The target is a polymerase beta nucleotidyltransferase domain-containing protein from Candidatus Roizmanbacteria.

Target sequence, whose residues carry no prefix: MIKTSISSVDMSCITNILGKYLDEKRHNAFIFGSVARKNMGRSSDIDIGIEGEALSPQTYFAIKNDFEESNLPYTIDVVQFSRVDERFKKIAKKDIIPLPVSQ

Starting antibody Fv, numbered sequentially along its heavy (H:) and light (L:) chains: VH: QVQLVESGGGVVQPGRSLRLSCAASGFPLSKRRSHWVRQAPGKGLEWVAVIKRSSGSASYIESVKGRFTISRDNSKNTLYLQMNSLRVEDTAVYYCALNAPDDPNSFENWGQGTLVTVSS VL: DVVMTQSPLSLAVTLGQPASISCRSTQSLLGSYSRSNLNWFQQRPGQSPRRLIYKVSNRASGVPDRFSGSESGTDFTLKISRVEAEDVGLYYCMQRTRSSYTFGQGTKVEIK

Backbone model:
């Protein structure tokens, strides 16, 4: 369950970064809840899921680097849902916040 | 082992300049955000500046904007603070610090500090 | 702007007794999610600061378990269950606000 709100300034920063690399025709992006990560032991503050066309390694790391270099006060993890099992997808998608990526 | 050693402090008159250095060993500075934090004599800690690990963009506390410049030379693994137009209120011990590897919102590695005294 | 207010600013404690330090944050601009990134630092006399606690309650490596952190709303607490002589010094809370970082004023802990 996603319990905390993200400010509109921070939400805009997130969607602007994603919009540099993603296309609404090819990708769907969302924040997903921590229940899907229950066995991690380390936690990111925000988990972002990306569905659709697989990202190249270069694009994936560019997204992660842009989040790291931003002013966001969160640790952010990016998960490609094409690379996770179906049980994980089912749990993660129970409680999501859609992220619009169109310009 | 990560070690940070500051140098370049001293006594200067108001309006003058100093350049502080922080030599790092055991870890490339390009891999973590690097900071300057200061402590005026008998006072608390005050964050001064950060330089981001890959872009090299920087942020500053308002009171030093336009006067101080943080920079990094990756070939020398050294962080710098160029301090121009120094004021009496800039008198402090200056520490360099790195973001913690397990939490980028915290600091783990600190130098021993270098004293800057601004007095006429 | 974030303001971090510590209390007390000075604390004299008998060896072996508990100590409690409070920190209050006015971090309204970041939403409630970022308030969980509260840190505590210790500065022994004549030494550089060192990290004690991160993300409210996680002890840094090498920090004894007599140190613990907690939160309630915008209030954060550092507890020392049994104060030892080596615990003398200054204690600071700190939070990140987007591109900047803000420390509390500090709390001086002394043995009486």
């Amino acid at each position: 369950m996603i319990k905390t709100s993200i400010s509109s300034v921070d939400m805009s920063c997130i969607t602007n970064i994603l919009g540099k690399y993603l296309d609404e025709k090819r990708h769907n992006a969302f924040i997903f809840g921590s229940v899907a990560r229950k066995n991690m032991g380390r936690s990111s503050d925000i988990d972002i899921g990306i569905e659709g066309e697989a990202l190249s390694p270069q694009t994936y790391f560019a997204i992660k680097n842009d989040f790291e270099e931003s002013n966001l006060p969160y640790t952010i993890d990016v998960v490609q849902f094409s690379r996770v099992d179906e049980r994980f997808k089912k749990i993660a998608k129970k409680d999501i916040i859609p992220l619009p990526v169109s310009q | 082992q990560v070690q940070l050693v500051e140098s370049g402090g001293g006594v200067v008159q108001p309006g003058r300049s100093l350049r502080l250095s922080c030599a790092a060993s055991g870890f490339p500075l390009s891999k973590r955000r690097s900071h300057w934090v200061r402590q005026a004599p008998g006072k608390g800690l005050e964050w001064v500046a950060v330089i981001k690990r890959s872009s090299g963009s920087a942020s500053y506390i308002e009171s030093v904007k336009g006067r101080f410049t943080i920079s990094r030379d990756n070939s020398k693994n050294t962080l710098y603070l160029q301090m121009n137009s120094l004021r009496v209120e800039d008198t402090a011990v200056y520490y360099c610090a790195l973001n913690a590897p397990d939490d980028p919102n915290s600091f783990e590695n600190w130098g021993q500090g270098t004293l800057v005294t601004v007095s006429s | 702007d974030v303001v971090m207010t510590q209390s007390p600013l000075s604390l004299a404690v008998t060896l072996g007794q508990p100590a409690s330090i409070s920190c209050r944050s006015t971090q309204s601009l970041l939403g409630s999610y970022s308030r969980s990134n509260l840190n505590w630092f210790q500065q022994r006399p004549g030494q550089s600061p060192r990290r004690l606690i991160y993300k409210v309650s996680n002890r840094a490596s090498g920090v004894p378990d007599r140190f613990s952190g907690s939160e309630s709303g915008t209030d954060f607490t550092l507890k020392i269950s049994r104060v030892e002589a080596e615990d003398v010094g200054l204690y600071y809370c700190m939070q990140r606000t987007r591109s900047s970082y803000t420390f509390g004023q500090g709390t001086k802990v002394e043995i009486k």

All structures and effects on binding here are computed predictions, presumably reasonable guesses but not measurements.

## Mutant 1

H:Pro104 rests on Thr75, L:Tyr33 lies against Thr4, Asp45, Ile46 and Tyr74, and L:Asn58 has no steady partner. If we make H:P104W/L:Y33H/L:N58Y, do we lose affinity?

Yes, predicted affinity falls, so the starting design remains the baseline. The mutant cannot be placed reliably on the target, and no single replacement can be blamed.

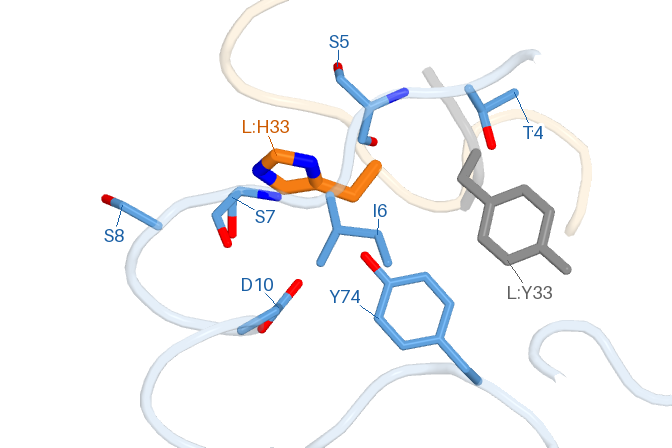
L:Y33H overlaid on the baseline pose, with the old side chain gray, the new one orange, and target residues including Thr4 and Tyr74 blue. Throughout, dashed lines are the polar contacts of just the one model drawn; a bond that most other predictions lack is treated as absent in the text.

## Mutant 2

L:Ser99, in CDR-L3, just grazes Asn71. Is L:S99D expected to increase affinity?

No, a decrease is expected. No dependable pose emerges, though a charge at the interface edge may be costly without a partner.

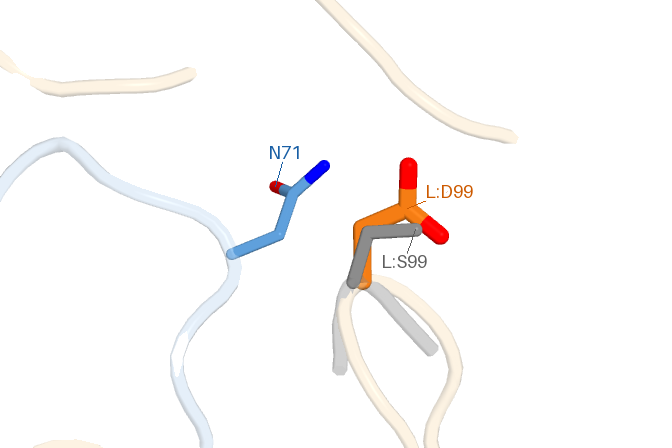
L:S99D beside target Asn71.

## Mutant 3

H:P104W/L:Y33H changes the proline on Thr75 and the tyrosine by Asp45 and Tyr74, leaving L:Asn58 alone. Does it help, hurt or make no difference?

It hurts predicted binding, and the pose is again uncertain. The pair is therefore unfavorable here even without L:N58Y.

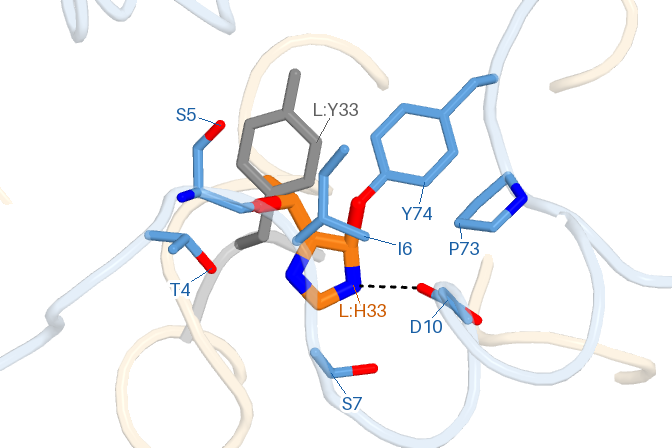
L:Y33H near target Thr4, Pro73 and Tyr74.

## Mutant 4

H:Ser55, in CDR-H2, hydrogen-bonds to Glu69 through both backbone and side chain. Does H:S55E cost us affinity?

Yes, modelled affinity drops. There is no trustworthy pose, but trading a hydroxyl for a carboxylate probably removes a bond and repels Glu69.

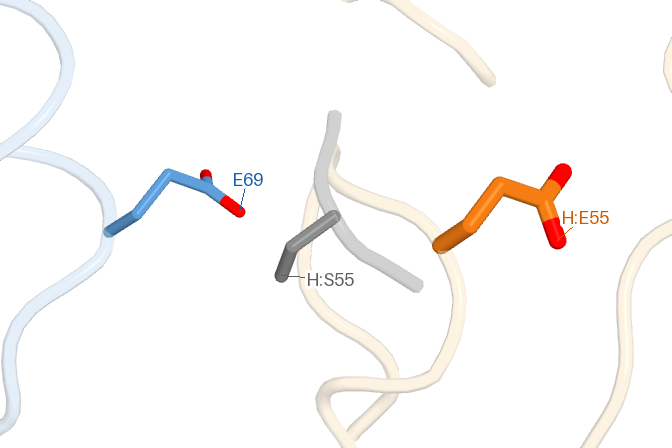
H:S55E overlaid on the baseline pose beside target Glu69.

## Mutant 5

H:Ser54 hydrogen-bonds to Asn65 and Glu69, while H:Pro104, in CDR-H3, touches Thr75. Should we expect tighter binding from H:S54I/H:P104W?

Yes, an increase is expected, and this becomes the baseline. H:Ile54 lies against Asn65 and Glu69, keeping its backbone bond to the latter. H:Trp104 spreads across Phe67, Glu68, Thr75 and Ile76, and its backbone bonds to Thr75. Both larger side chains plausibly bury more surface, though this comparison cannot divide the credit.

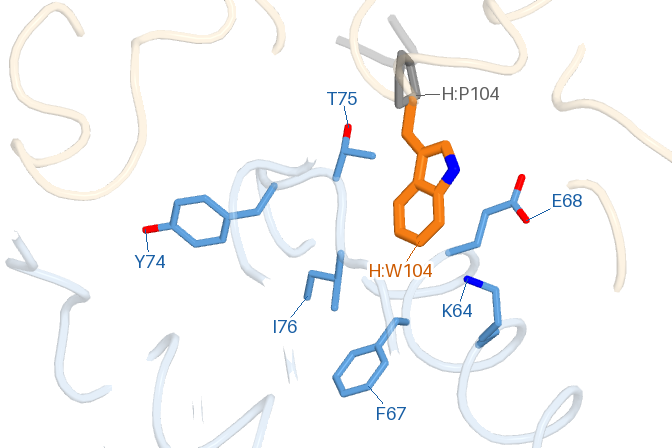
H:P104W among target Phe67, Glu68, Thr75 and Ile76.

## Mutant 6

H:Arg33, in CDR-H1, bonds to the backbone of Glu68 and Ser70. L:Arg96 brushes Ser70, Asn71 and Leu72, and L:Ser99 grazes Asn71. How would you rate H:R33Y/L:R96Y/L:S99D: helpful, harmful or neutral?

It is predicted to be very harmful, with no reliable pose. Removing two arginines and adding an aspartate probably suits this acidic surface poorly.

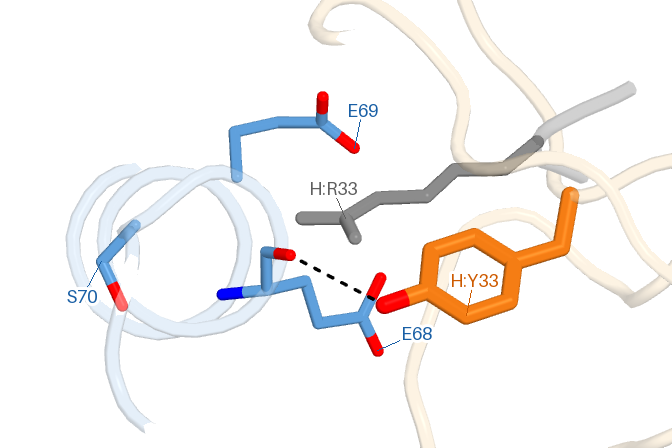
H:R33Y beside target Glu68, Glu69 and Ser70.

## Mutant 7

H:Asn105, in CDR-H3, hydrogen-bonds to the backbone of Pro73. If we make H:N105Q, do we lose affinity?

Yes, computed affinity falls. The glutamine leans on Tyr74 instead of making that bond, and H:Trp104 loses Ile76. The extra methylene may carry the amide past its partner.

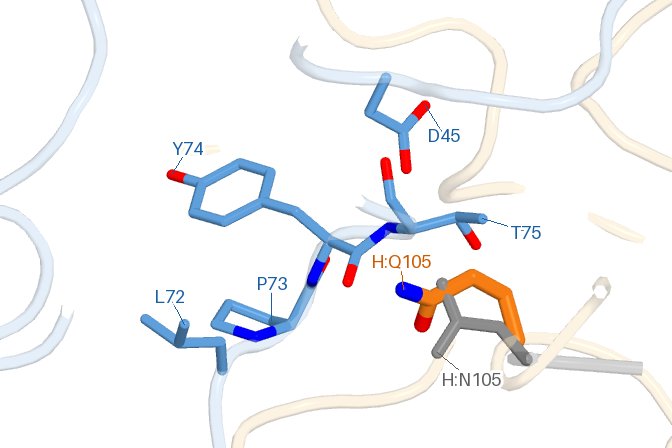
H:N105Q near target Pro73, Tyr74 and Thr75.

## Mutant 8

H:Ser55 still holds Glu69 through its hydroxyl and backbone. Is H:S55I expected to raise affinity?

No, a large decrease is expected, and the binder has no convincing placement. Since glutamate and isoleucine both fare badly, this position likely needs a small hydrogen-bond donor.

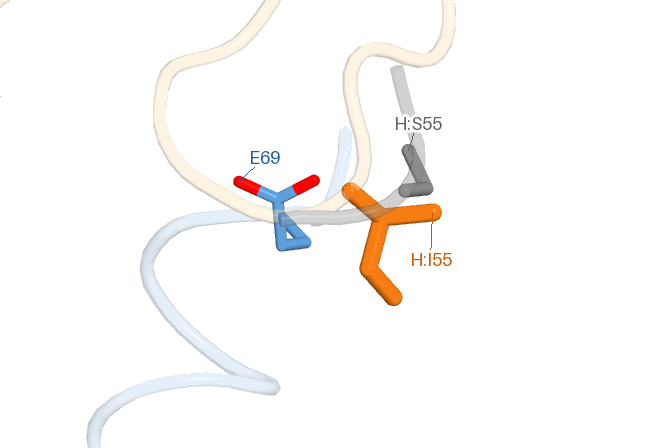
H:S55I beside target Glu69.

## Mutant 9

H:Asp102 sits against Arg42, and L:Asn37 makes glancing contact with Pro73. Does H:D102W/L:N37Q help, hurt or change nothing?

It hurts in the prediction. The tryptophan meets a different patch, Phe61, Lys64 and Asn65, while the glutamine only skims Asp45 and Pro73 through Thr75. H:Trp104 and H:Asn105 lose their bonds to Thr75 and Pro73, suggesting that the new packing comes at the expense of CDR-H3's fit.

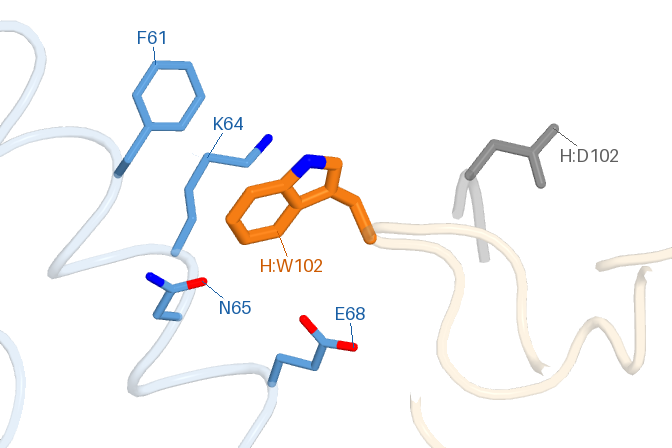
H:D102W near target Phe61, Lys64 and Asn65, with the baseline overlaid on the new pose.

## Mutant 10

In the current baseline, L:Tyr33 of CDR-L1 contacts Ile2, Lys3, Ile31, Asp45 and Ile46, and bonds to the Asp45 backbone. Do we lose affinity with L:Y33H?

No, we are predicted to gain it, and the replacement joins the baseline. Histidine sits against Ser34 and Asp45 and hydrogen-bonds to Ser44 and Asp47. Nearby, L:Ser28 gains a bond to Ser5, and L:Leu29 reaches Pro73 and Tyr74. A smaller polar ring seems to suit these serines and aspartates.

This design differs from mutant 3 only by H:S54I, so that isoleucine appears to matter to the combination.

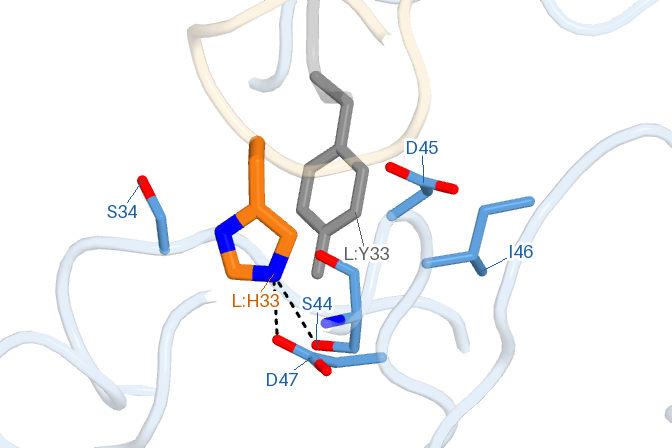
L:Y33H among target Ser34, Ser44, Asp45 and Asp47, with the previous baseline overlaid on the new pose.

## Mutant 11

L:Ser34 hardly reaches the target's own Ser34. Should L:S34G strengthen binding?

No, weaker binding is expected. Glycine makes no lasting contact, and the loop loses links from L:Ser28 to Ser5, L:Leu29 to Tyr74 and L:Leu30 to Thr4. Added flexibility may loosen CDR-L1 in this setting.

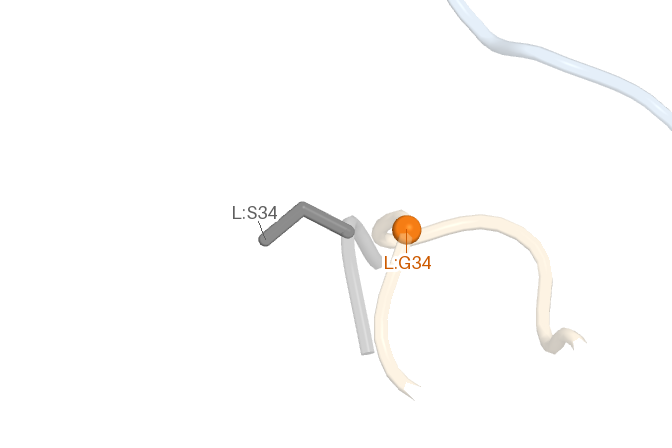
L:S34G, with no target residue close enough to draw.

## Mutant 12

H:Arg33 bonds to the Glu68 and Ser70 backbone, L:Ser34 grazes target Ser34, and L:Val56, in CDR-L2, has no steady partner. Is H:R33H/L:S34G/L:V56I helpful, harmful or neutral?

It is predicted to help, and all three replacements enter the baseline. H:His33 lies against Glu68 and keeps the bond to its backbone, while H:Lys52 takes over the bond to Ser70. L:Lys55 gains a bond to Thr75 as H:Trp104 loses one. Neither L:Gly34 nor L:Ile56 engages the target steadily. The histidine is a tempting explanation, since L:S34G alone is unfavorable, but its effect is not isolated.

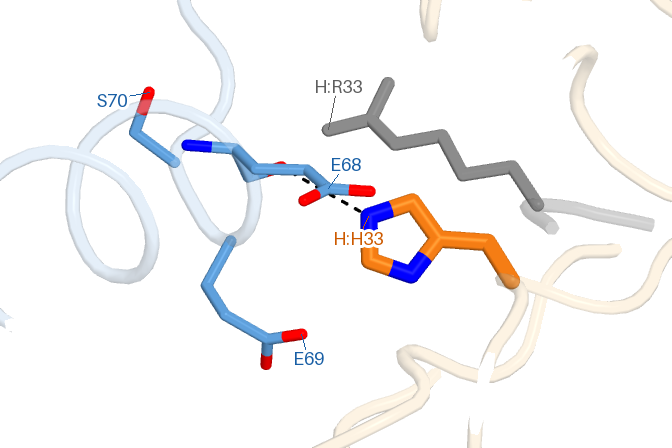
H:R33H beside target Glu68, Glu69 and Ser70.

## Mutant 13

L:Leu30 rests on Lys3 and Thr4, and its backbone bonds to Ser5. If we make L:L30A, does affinity suffer?

Yes, predicted affinity falls sharply. Alanine holds no steady contact, the binder shifts, and L:Ser32 loses its bonds to Phe32 and Asp45. Leucine's bulk probably anchors the loop so that its hydrogen bonds can form.

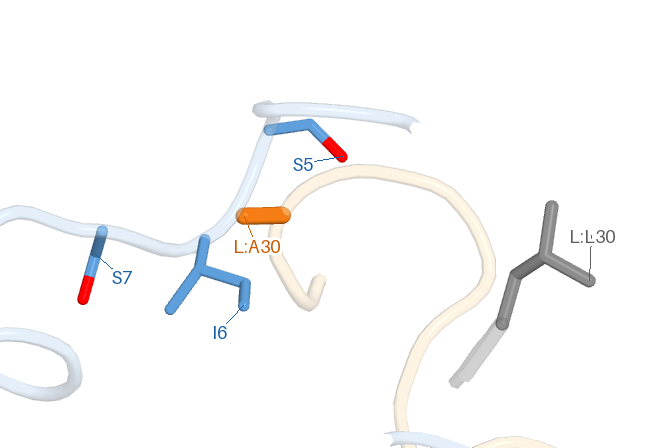
L:L30A near target Ser5, Ile6 and Ser7, with the baseline overlaid on the new pose.

## Mutant 14

L:His33 now sits against target Ser34 and Asp45. Is restoring tyrosine with L:H33Y expected to increase affinity?

No, a decrease is expected. Tyrosine reaches Thr4, Ile6, Asp45, Ile46 and Tyr74, but L:Leu30 loses its Thr4 packing and its backbone pairing with Ser5. The larger ring may compete with its own loop for the target's N-terminal segment.

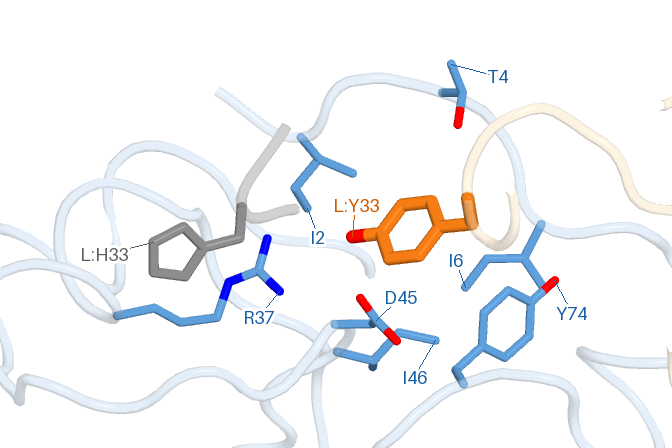
L:H33Y among target Thr4, Ile6, Asp45 and Tyr74, with the baseline overlaid on the new pose.

## Mutant 15

L:Ser32 bonds to the backbone of Phe32 and Asp47, while its own backbone pairs with that of Asp45. Does L:S32A help, hurt or leave binding alone?

It hurts modelled binding. Alanine keeps the backbone pairing and touches Ile46, but the hydroxyl's bonds vanish and L:Leu30 loses contacts with Thr4 and Ser5. That hydroxyl likely helps pin the loop in place.

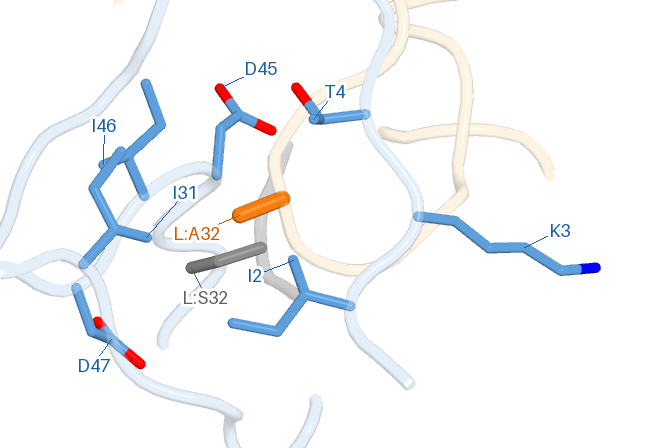
L:S32A near target Asp45, Ile46 and Asp47.

## Mutant 16

L:Leu29 lies on Pro73 and Tyr74. Do we give up affinity with L:L29T?

Yes, a loss is predicted. Threonine finds no stable partner, and L:Ser28 and L:Leu30 lose bonds to Ser5. It is probably too short and polar to cover the two rings.

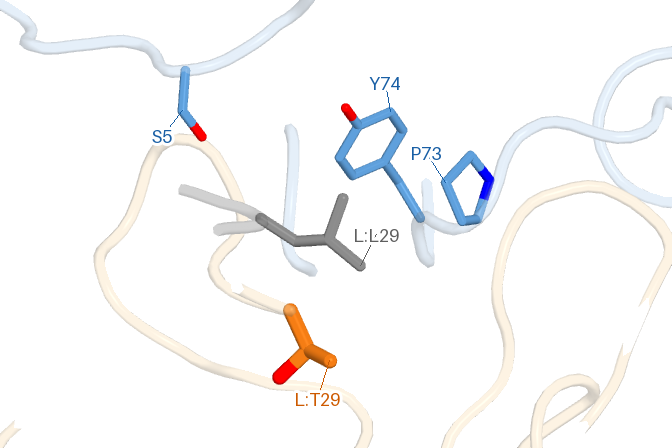
L:L29T near target Ser5, Pro73 and Tyr74.

## Mutant 17

H:Trp104 covers Phe67, Glu68 and Thr75. Would you expect H:W104K to improve affinity?

No, a large decrease is expected. Lysine touches Glu68 and bonds to the backbone of Phe67, Glu68, Ser70 and Leu72, but the binder moves and H:Arg53 loses its salt bridge to Glu68. New polar bonds apparently cannot replace a broad aromatic surface.

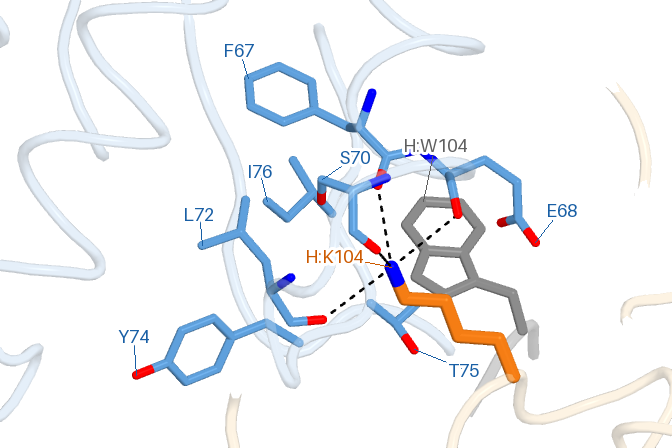
H:W104K among target Phe67, Glu68, Ser70 and Leu72.

## Mutant 18

L:Asn58, in CDR-L2, now brushes Arg42. How would you rate L:N58Y: helpful, harmful or neutral?

It helps predicted binding and joins the baseline. Tyrosine bonds to the Arg42 backbone and rests on Ser43, although L:Ser28 and L:Leu30 each give up a bond to Ser5. Its length plausibly spans a gap that asparagine cannot. In mutant 1, the same replacement has different companions and no settled pose to build on.

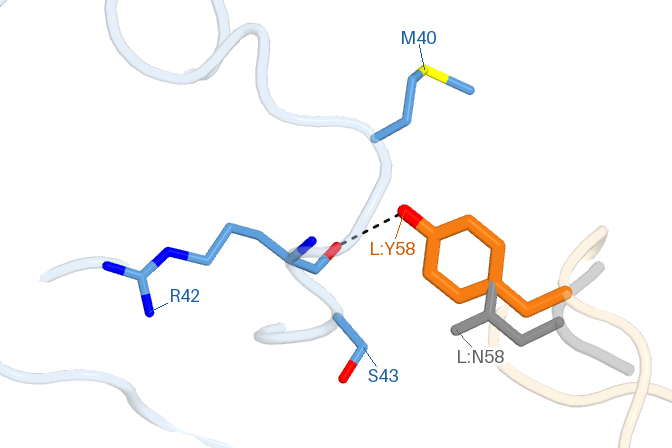
L:N58Y beside target Met40, Arg42 and Ser43.

## What the predictions favor

Mutant 18 is the best design overall, predicted to bind far better than the start. It carries H:R33H/H:S54I/H:P104W and L:Y33H/L:S34G/L:V56I/L:N58Y.

Its sequence: VH: QVQLVESGGGVVQPGRSLRLSCAASGFPLSKRHSHWVRQAPGKGLEWVAVIKRISGSASYIESVKGRFTISRDNSKNTLYLQMNSLRVEDTAVYYCALNAPDDWNSFENWGQGTLVTVSS VL: DVVMTQSPLSLAVTLGQPASISCRSTQSLLGSHGRSNLNWFQQRPGQSPRRLIYKISYRASGVPDRFSGSESGTDFTLKISRVEAEDVGLYYCMQRTRSSYTFGQGTKVEIK

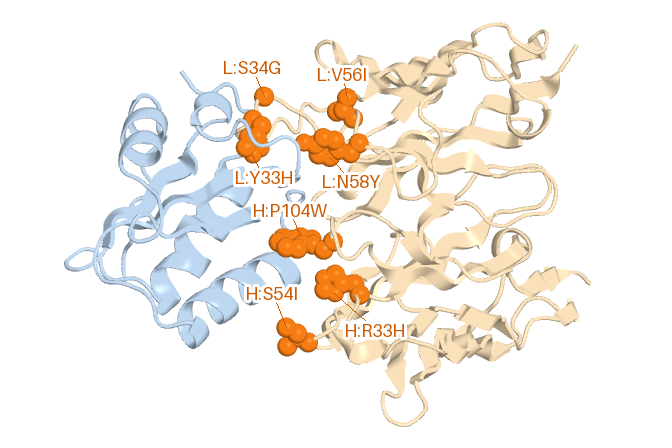
The final complex, with the target pale blue, the binder pale orange and the changed side chains as orange spheres.

Around the target's acidic Glu68 and Glu69, the predictions favor a broad aromatic at H:104, hydrophobic packing at H:54 and a small hydroxyl at H:55. H:His33, H:Lys52 and H:Arg53 supply polar partners there, and the short amide of H:Asn105 suits the neighboring loop.

In CDR-L1, they favor leucines at L:29 and L:30, against Pro73 and Tyr74 and the N-terminal segment respectively, with serine at L:32 and histidine at L:33 facing the Asp45 to Asp47 stretch. In CDR-L2, L:Lys55 pairs with Asp45, and tyrosine at L:58 extends the interface to Arg42 and Ser43.

They disfavor adding negative charge near Glu69 or Asn71, shortening the leucines, removing the bonded hydroxyls at H:55 and L:32, and gaining contacts at one residue by unseating its neighbors.